An isoleucine at the end of a helix, its greasy side chain facing outward, is the landmark of this site on a divergent AAA domain-containing protein from Lachnospiraceae. The binder is a 66-residue minibinder with four helices.

Target: MDQEKLRITLQIGETIAVEFKRCSNRIENDVYQSVCSFLNRFGGDIYLGVEDDGTVCGVPENAAGDMVKNFIKIISNPNMFTPTIYLSPEIIKYEEKTIIHIHIPISAEVHSFKKEVYDRVDDADVKVTATAQLAMMYIRK

Starting binder: RRRYRRMRLTPEERREARRLARLFLRNKLPGGLAYVAQFPDPFEGAFKLVSDGILLRRWRRRRRRQ

The predicted pose of the binder on its target:
């Protein structure tokens, strides 16, 4: 990730395709829900270590490598993430802080996290429970 | 239902959204490229992306004060 591109991304702020998450030393379930919802729509980008107002707080530098490894482990586990996918988060240094950047492409499949399908509606991750909505998601693919 | 869609940008926000939309496209930012690709006019897509972000953040701030 180019430093200038990151600077401009922070200036634009969160959008339907860009999510900022304050994050300590562990990636929480809401991040995987967003990965799922982005895969099921137009893709997107998640920046861990950034507050929702664009303030860069960072993740612990000494934890970032393990956080990335654990993220990859979760999305590769068919009991957690179905169908599985390989994504390679990027560790970025920005103004003396550590950020984890996750780029999420469009997927040809409909994904679930912990057996729940999430769709992206504006900037929200929405659990999909209605059969008609599920059918529409598959048709979109 | 999301009520921010009935909100309008201020003139200042509209000017900023145009500026940021141009920066988005010029710098080929990853966050939103696939979304913008759905628009025949890339500027309209980028402008909507940025504009909706501004409105959503303003709507969320308004809700927190209530």
């Amino acid at each position: 990730m180019d430093q200038e591109k990151l600077r401009i991304t922070l200036q634009i702020g969160e959008t339907i395709a860009v999510e900022f998450k304050r994050c300590s030393n562990r990636i929480e379930n809401d991040v995987y829900q967003s990965v799922c919802s982005f895969l099921n729509r137009f893709g997107g980008d998640i920046y861990l270590g950034v507050e929702d107002d664009g303030t860069v707080c960072g993740v612990p530098e000494n934890a970032a490598g393990d956080m990335v490894k654990n993220f990859i482990k979760i999305i590769s586990n068919p009991n957690m993430f179905t169908p599985t996918i390989y994504l390679s988060p990027e560790i970025i240094k920005y103004e003396e802080k550590t950020i984890i950047h996750i780029h999420i492409p469009i997927s040809a499949e409909v994904h679930s996290f912990k057996k729940e399908v999430y769709d992206r509606v504006d900037d929200a991750d929405v659990k999909v429970t209605a059969t008609a909505q599920l059918a529409m998601m598959y048709i979109r693919k | 239902r999301r009520r921010y869609r009935r909100m309008r940008l201020t003139p200042e926000e509209r000017r900023e959204a145009r500026r940021l939309a141009r920066l988005f496209l010029r710098n080929k930012l990853p966050g939103g490229l696939a979304y913008v690709a759905q628009f025949p006019d890339p500027f309209e897509g980028a402008f909507k992306l940025v504009s909706d972000g501004i409105l959503l953040r303003r709507w969320r701030r308004r809700r927190r004060r209530q």

That isoleucine is the target's I12, and binder helix 2 lies across it and nearby I8. Helix 3 covers the target's I16, F42 and I106, while arginines in helices 1 and 4 pair with its acidic E14, D122 and D123. Every structure and effect here comes from comparing computed models, with nothing measured.

## L49Q

For the L49Q variant, the interface is predicted to bind worse. In binder helix 4, L49 rests against the target's T15 and I16. Glutamine hydrogen-bonds to T15 but leaves I16, and elsewhere the binder's R2 loses its salt bridge to D122 and G31 its backbone bond to D45. The new polar bond apparently does not repay these losses.

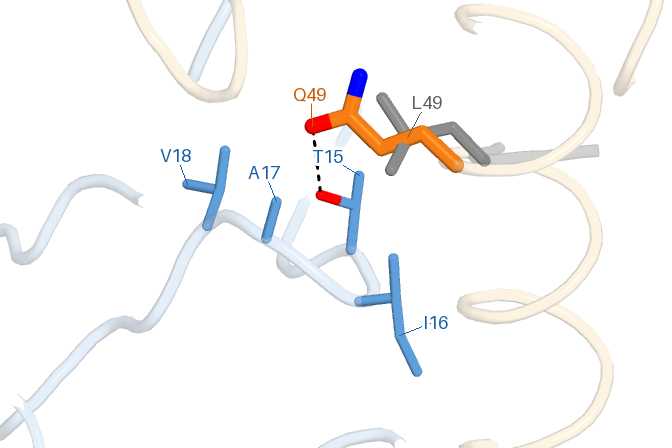
L49Q beside target T15, I16, A17 and V18, with the old side chain gray, the new one orange and target residues blue. Only one of the repeated predictions is pictured each time, with dashes for its possible hydrogen bonds; the text follows the consensus of the predictions, so the two can differ.

## L56K

L56K, also in helix 4, is expected to disfavor binding. Lysine keeps leucine's contact with the target's D123 and adds a salt bridge to it. However, binder Y4 lets go of D122, and F24 of I12. An exposed salt bridge often earns little, since both charges already interact well with water.

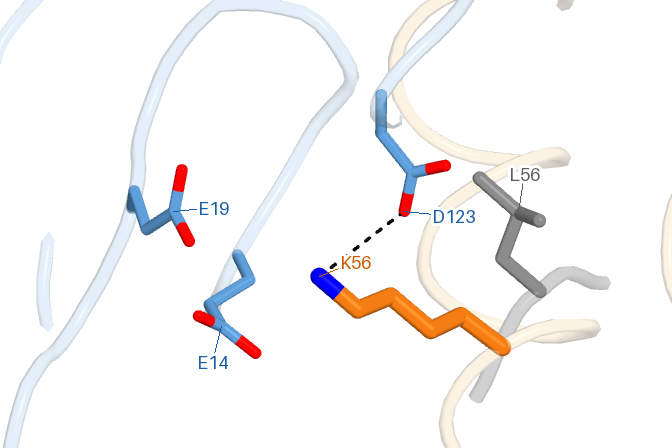
L56K with target E14, E19 and D123.

## F24Y

With F24Y, predicted affinity decreases. Either ring, projecting from helix 2, touches the target's I12, though binder P30 now loses contact with D45. Tyrosine's hydroxyl finds no target partner, so it may be an uncompensated polar group in a nonpolar spot.

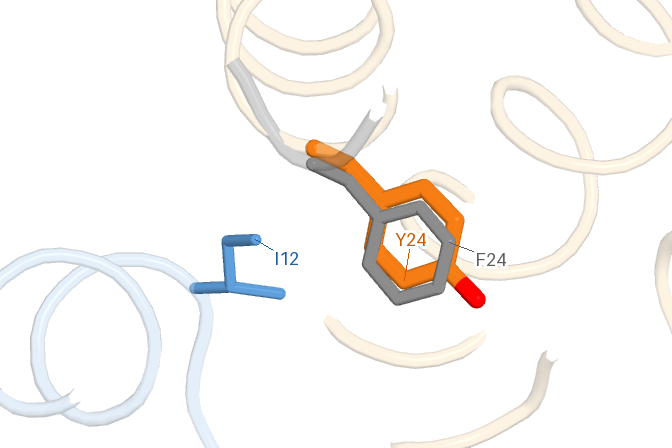
F24Y with target I12.

## L20N

Adding L20N should make binding about the same. Leucine in helix 2 lies against the target's Q11 and I12. Asparagine still reaches I12 and hydrogen-bonds to Q11, while binder F24 slips off I12. Polar gain and nonpolar loss may roughly cancel, so the starting design remains the running best.

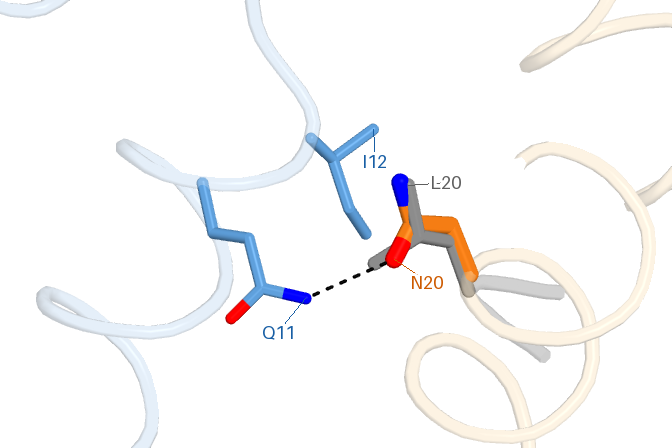
L20N with target Q11 and I12.

## L29F

The L29F variant's predicted affinity sinks far below the running best. Both side chains reach from the loop after helix 2 to the target's K5 and I8, but binder N27 now loses I8 and Y4 loses D122. The larger, rigid ring plausibly nudges the binder out of position.

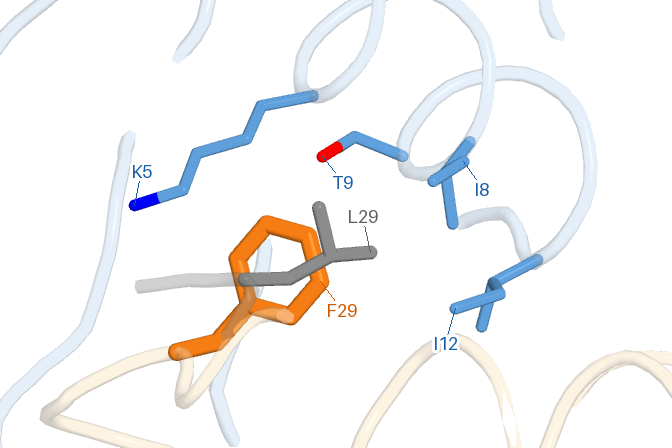
L29F with target K5, I8, T9 and I12.

## L49F

For L49F, the modelled interface binds much worse. Phenylalanine retains the target's T15 and I16 and extends to A17, while binder Y4 comes away from D122. Touching more of the target need not mean fitting better. Taken with L49Q, this suggests that the position prefers a nonpolar side chain of moderate size.

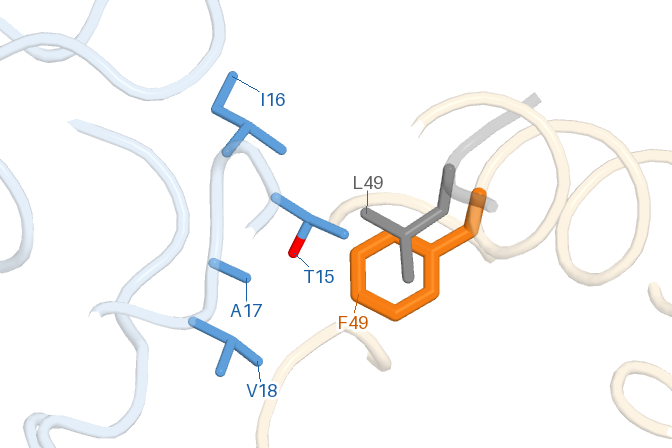
L49F with target T15, I16, A17 and V18.

## L33A

L33A, in helix 3, is computed to favor binding. Neither leucine nor alanine makes steady contact with the target, so contacts do not explain the gain. A smaller side chain might let the binder's own fold settle differently. L33A is carried forward into the running best.

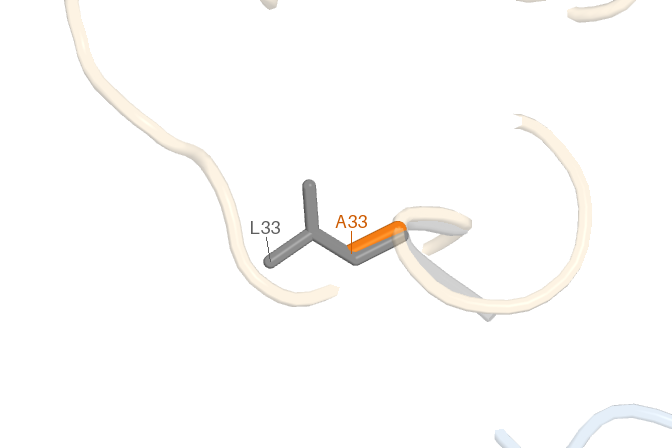
L33A, with no target residue close enough to draw.

## G53A

With G53A added, affinity is predicted to increase. Glycine in helix 4 only grazes the target's E14 and T15, whereas alanine's methyl group meets I12. Binder V50 also reaches I12 and R60 reaches D52, while Y4 shifts from D122 to D123 and L49 leaves I16.

Fuller burial of I12 is a likely explanation, and alanine also stabilizes helices better than glycine. The running best becomes L33A/G53A.

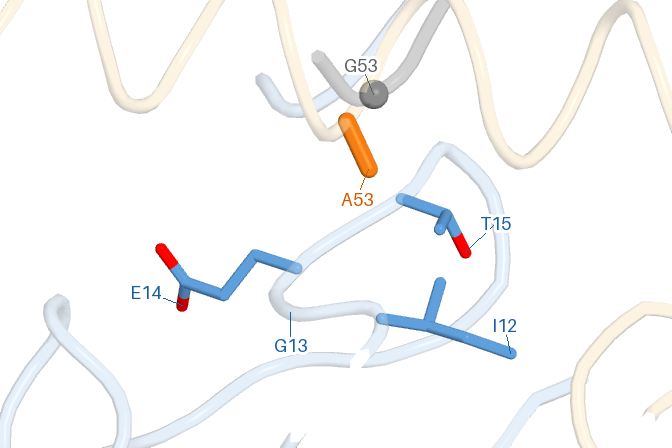
G53A with target I12, G13, E14 and T15.

## P30I

Adding P30I should make binding much weaker. Proline, in the loop before helix 3, sits against the target's D45, and its neighbor G31 bonds to D45 through the backbone. The variant cannot be placed reliably on the target, so its contacts are unknown. Proline's ring may hold the loop in the required shape.

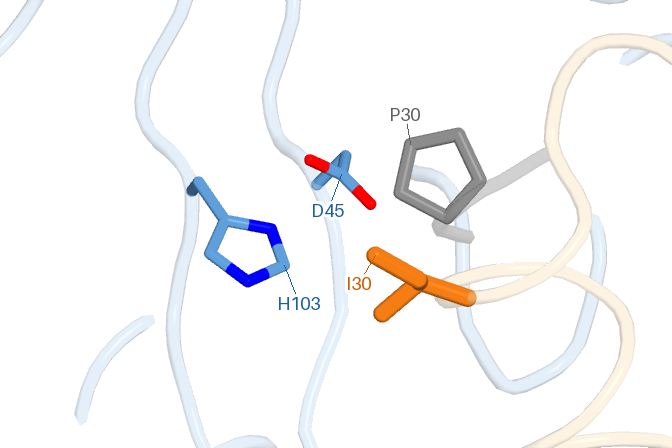
P30I laid onto the earlier design's pose, with target D45 and H103.

## L23A

The L23A variant's predicted affinity stays about level with the running best, and the change is not kept. From helix 2, alanine still touches the target's I8, so leucine's extra carbons seem to add little.

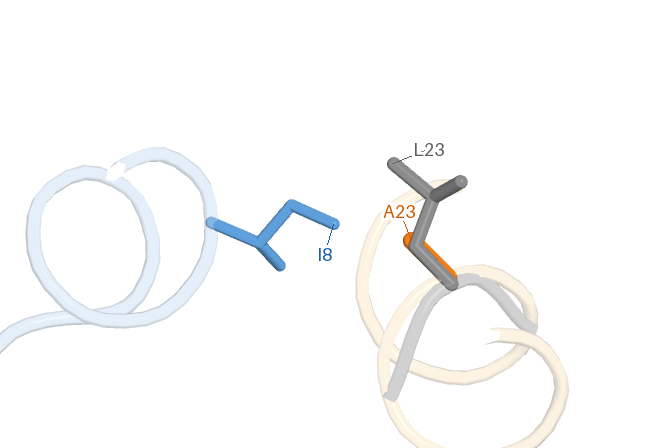
L23A with target I8.

## E12A

For E12A, the interface is expected to bind much as before. This binder glutamate in helix 2 has no lasting target contact, and neither does alanine. Its charge appears unimportant to the interface, and the running best stands.

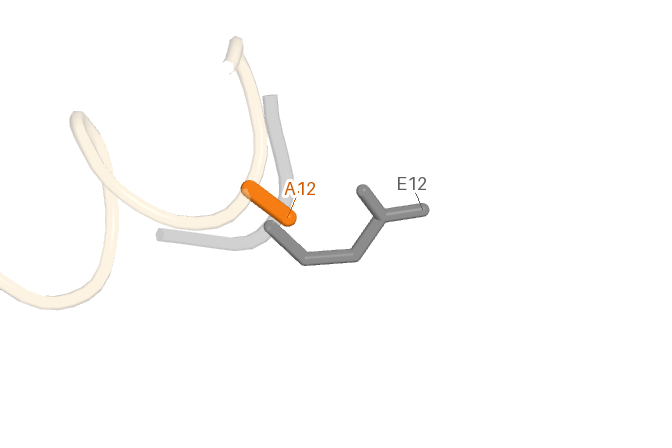
E12A, with no target residue near enough to show.

## A53N

A53N is predicted to disfavor binding strongly. Asparagine gains a hydrogen bond to the backbone of the target's E14 but gives up I12. Binder V50 leaves I12 too, L56 leaves D123, and Y4 returns to D122. Comparing glycine, alanine and asparagine suggests a snug space that suits a methyl group better than a larger, polar amide.

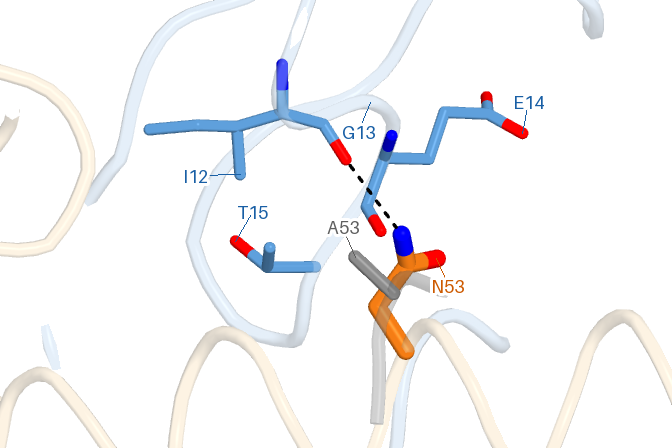
A53N with target I12, G13, E14 and T15.

## G32D

With G32D, computed affinity decreases. This loop glycine just brushes the target's A17. Aspartate nestles against T15 and A17, hydrogen-bonding to T15 and the A17 backbone, but binder P30 loses D45. Partly burying a charge, or restricting a turn that uses glycine's flexibility, could cost more than the new bonds return.

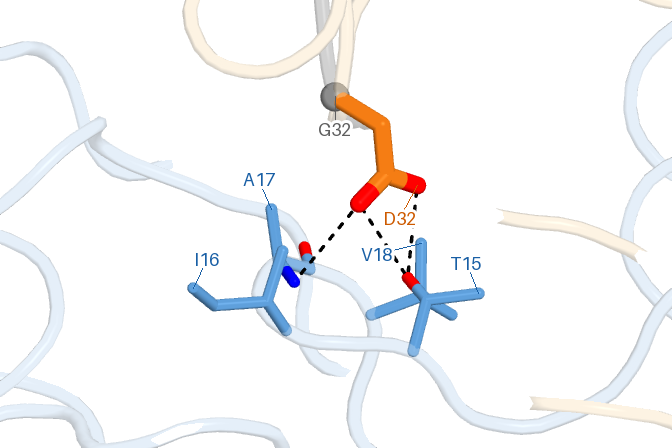
G32D with target T15, I16, A17 and V18.

## V50K

Adding V50K should weaken binding greatly. In the running best, this helix 4 valine helps cover the target's I12. With lysine, no trustworthy bound arrangement emerges. A long, charged side chain is presumably hard to accommodate in that nonpolar cluster.

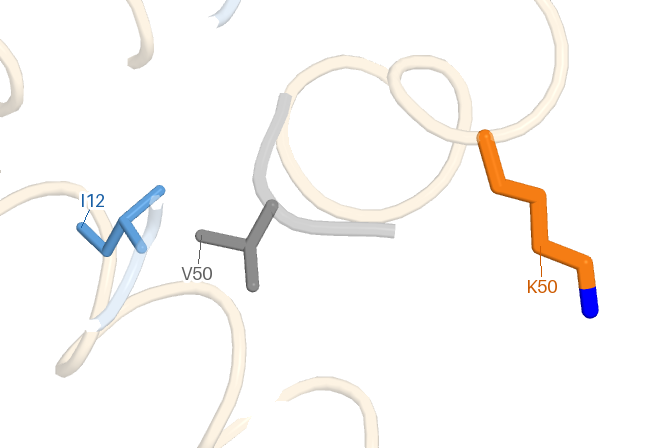
V50K laid onto the earlier design's pose, with target I12.

## Y4N

The Y4N variant's modelled affinity stays close to the running best, which is retained. Tyrosine in helix 1 hydrogen-bonds to the target's D123, while asparagine has no steady partner. That bond seems dispensable, which cautions against blaming earlier setbacks on lost Y4 contacts alone.

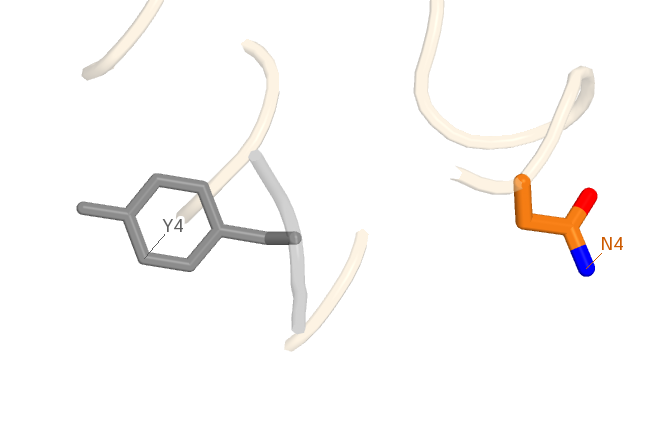
Y4N with the old binder laid onto the new pose and no target residue close enough to draw.

## F24M

For F24M, the interface is predicted to bind about equally well, so phenylalanine stays. Methionine preserves the contact with the target's I12. Together with F24Y, this suggests that nonpolar character matters here more than an aromatic ring.

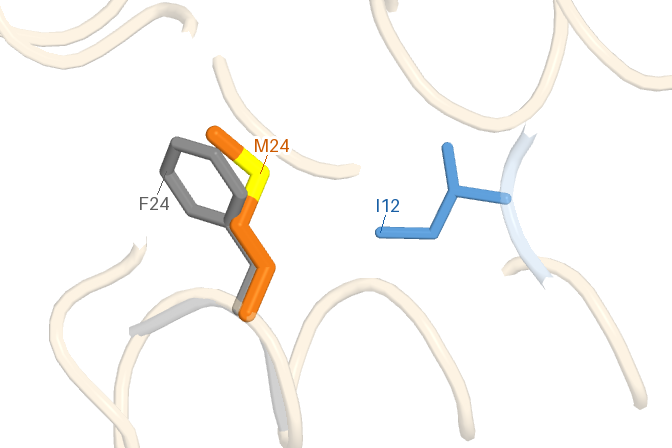
F24M with target I12.

## N27D

N27D is expected to have a roughly neutral influence on binding and is not adopted. Asparagine in helix 2 touches the target's I8. Aspartate loses that contact and sits near the like charge of E4. Water may screen the repulsion, but the contacts alone do not explain the tolerance.

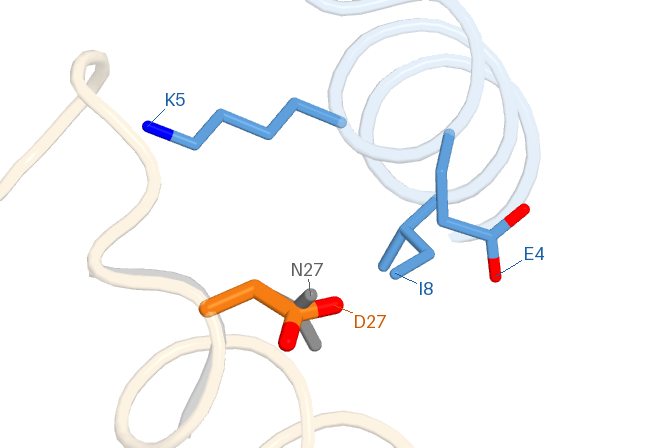
N27D with target E4, K5 and I8.

## What the target wants

The best design overall is L33A/G53A, with a confidently modelled interface and better predicted binding than the start.

Final binder: RRRYRRMRLTPEERREARRLARLFLRNKLPGGAAYVAQFPDPFEGAFKLVSDAILLRRWRRRRRRQ

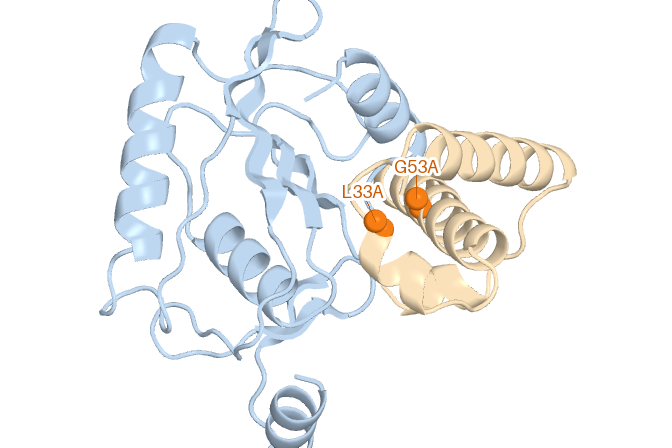
The whole final complex, with the target pale blue, the binder pale orange and the side chains that differ from the start as orange spheres.

The predictions favor close, nonpolar cover of the target's I12: alanine at binder position 53, valine at 50, and phenylalanine or methionine at 24. They prefer leucine at 29, against K5 and I8, and at 49, against T15. In the loop near D45 they favor keeping P30 and G32, and just beyond it, alanine over leucine at 33.

In the final model, binder A34, Y35 and Q38 cover the target's F42 region, and arginines pair with E14, D52, D122 and D123, though no variant tests these binder residues. Binder positions 4, 12, 20, 23 and 27 tolerate the changes tried.

The predictions argue against aromatic bulk at 29 or 49, polar or charged groups at 24, 49, 50 or 53, and lysine at 56. None of the changes that give the substituted side chain a new hydrogen bond or salt bridge improves predicted binding, so a close nonpolar fit appears to deserve priority.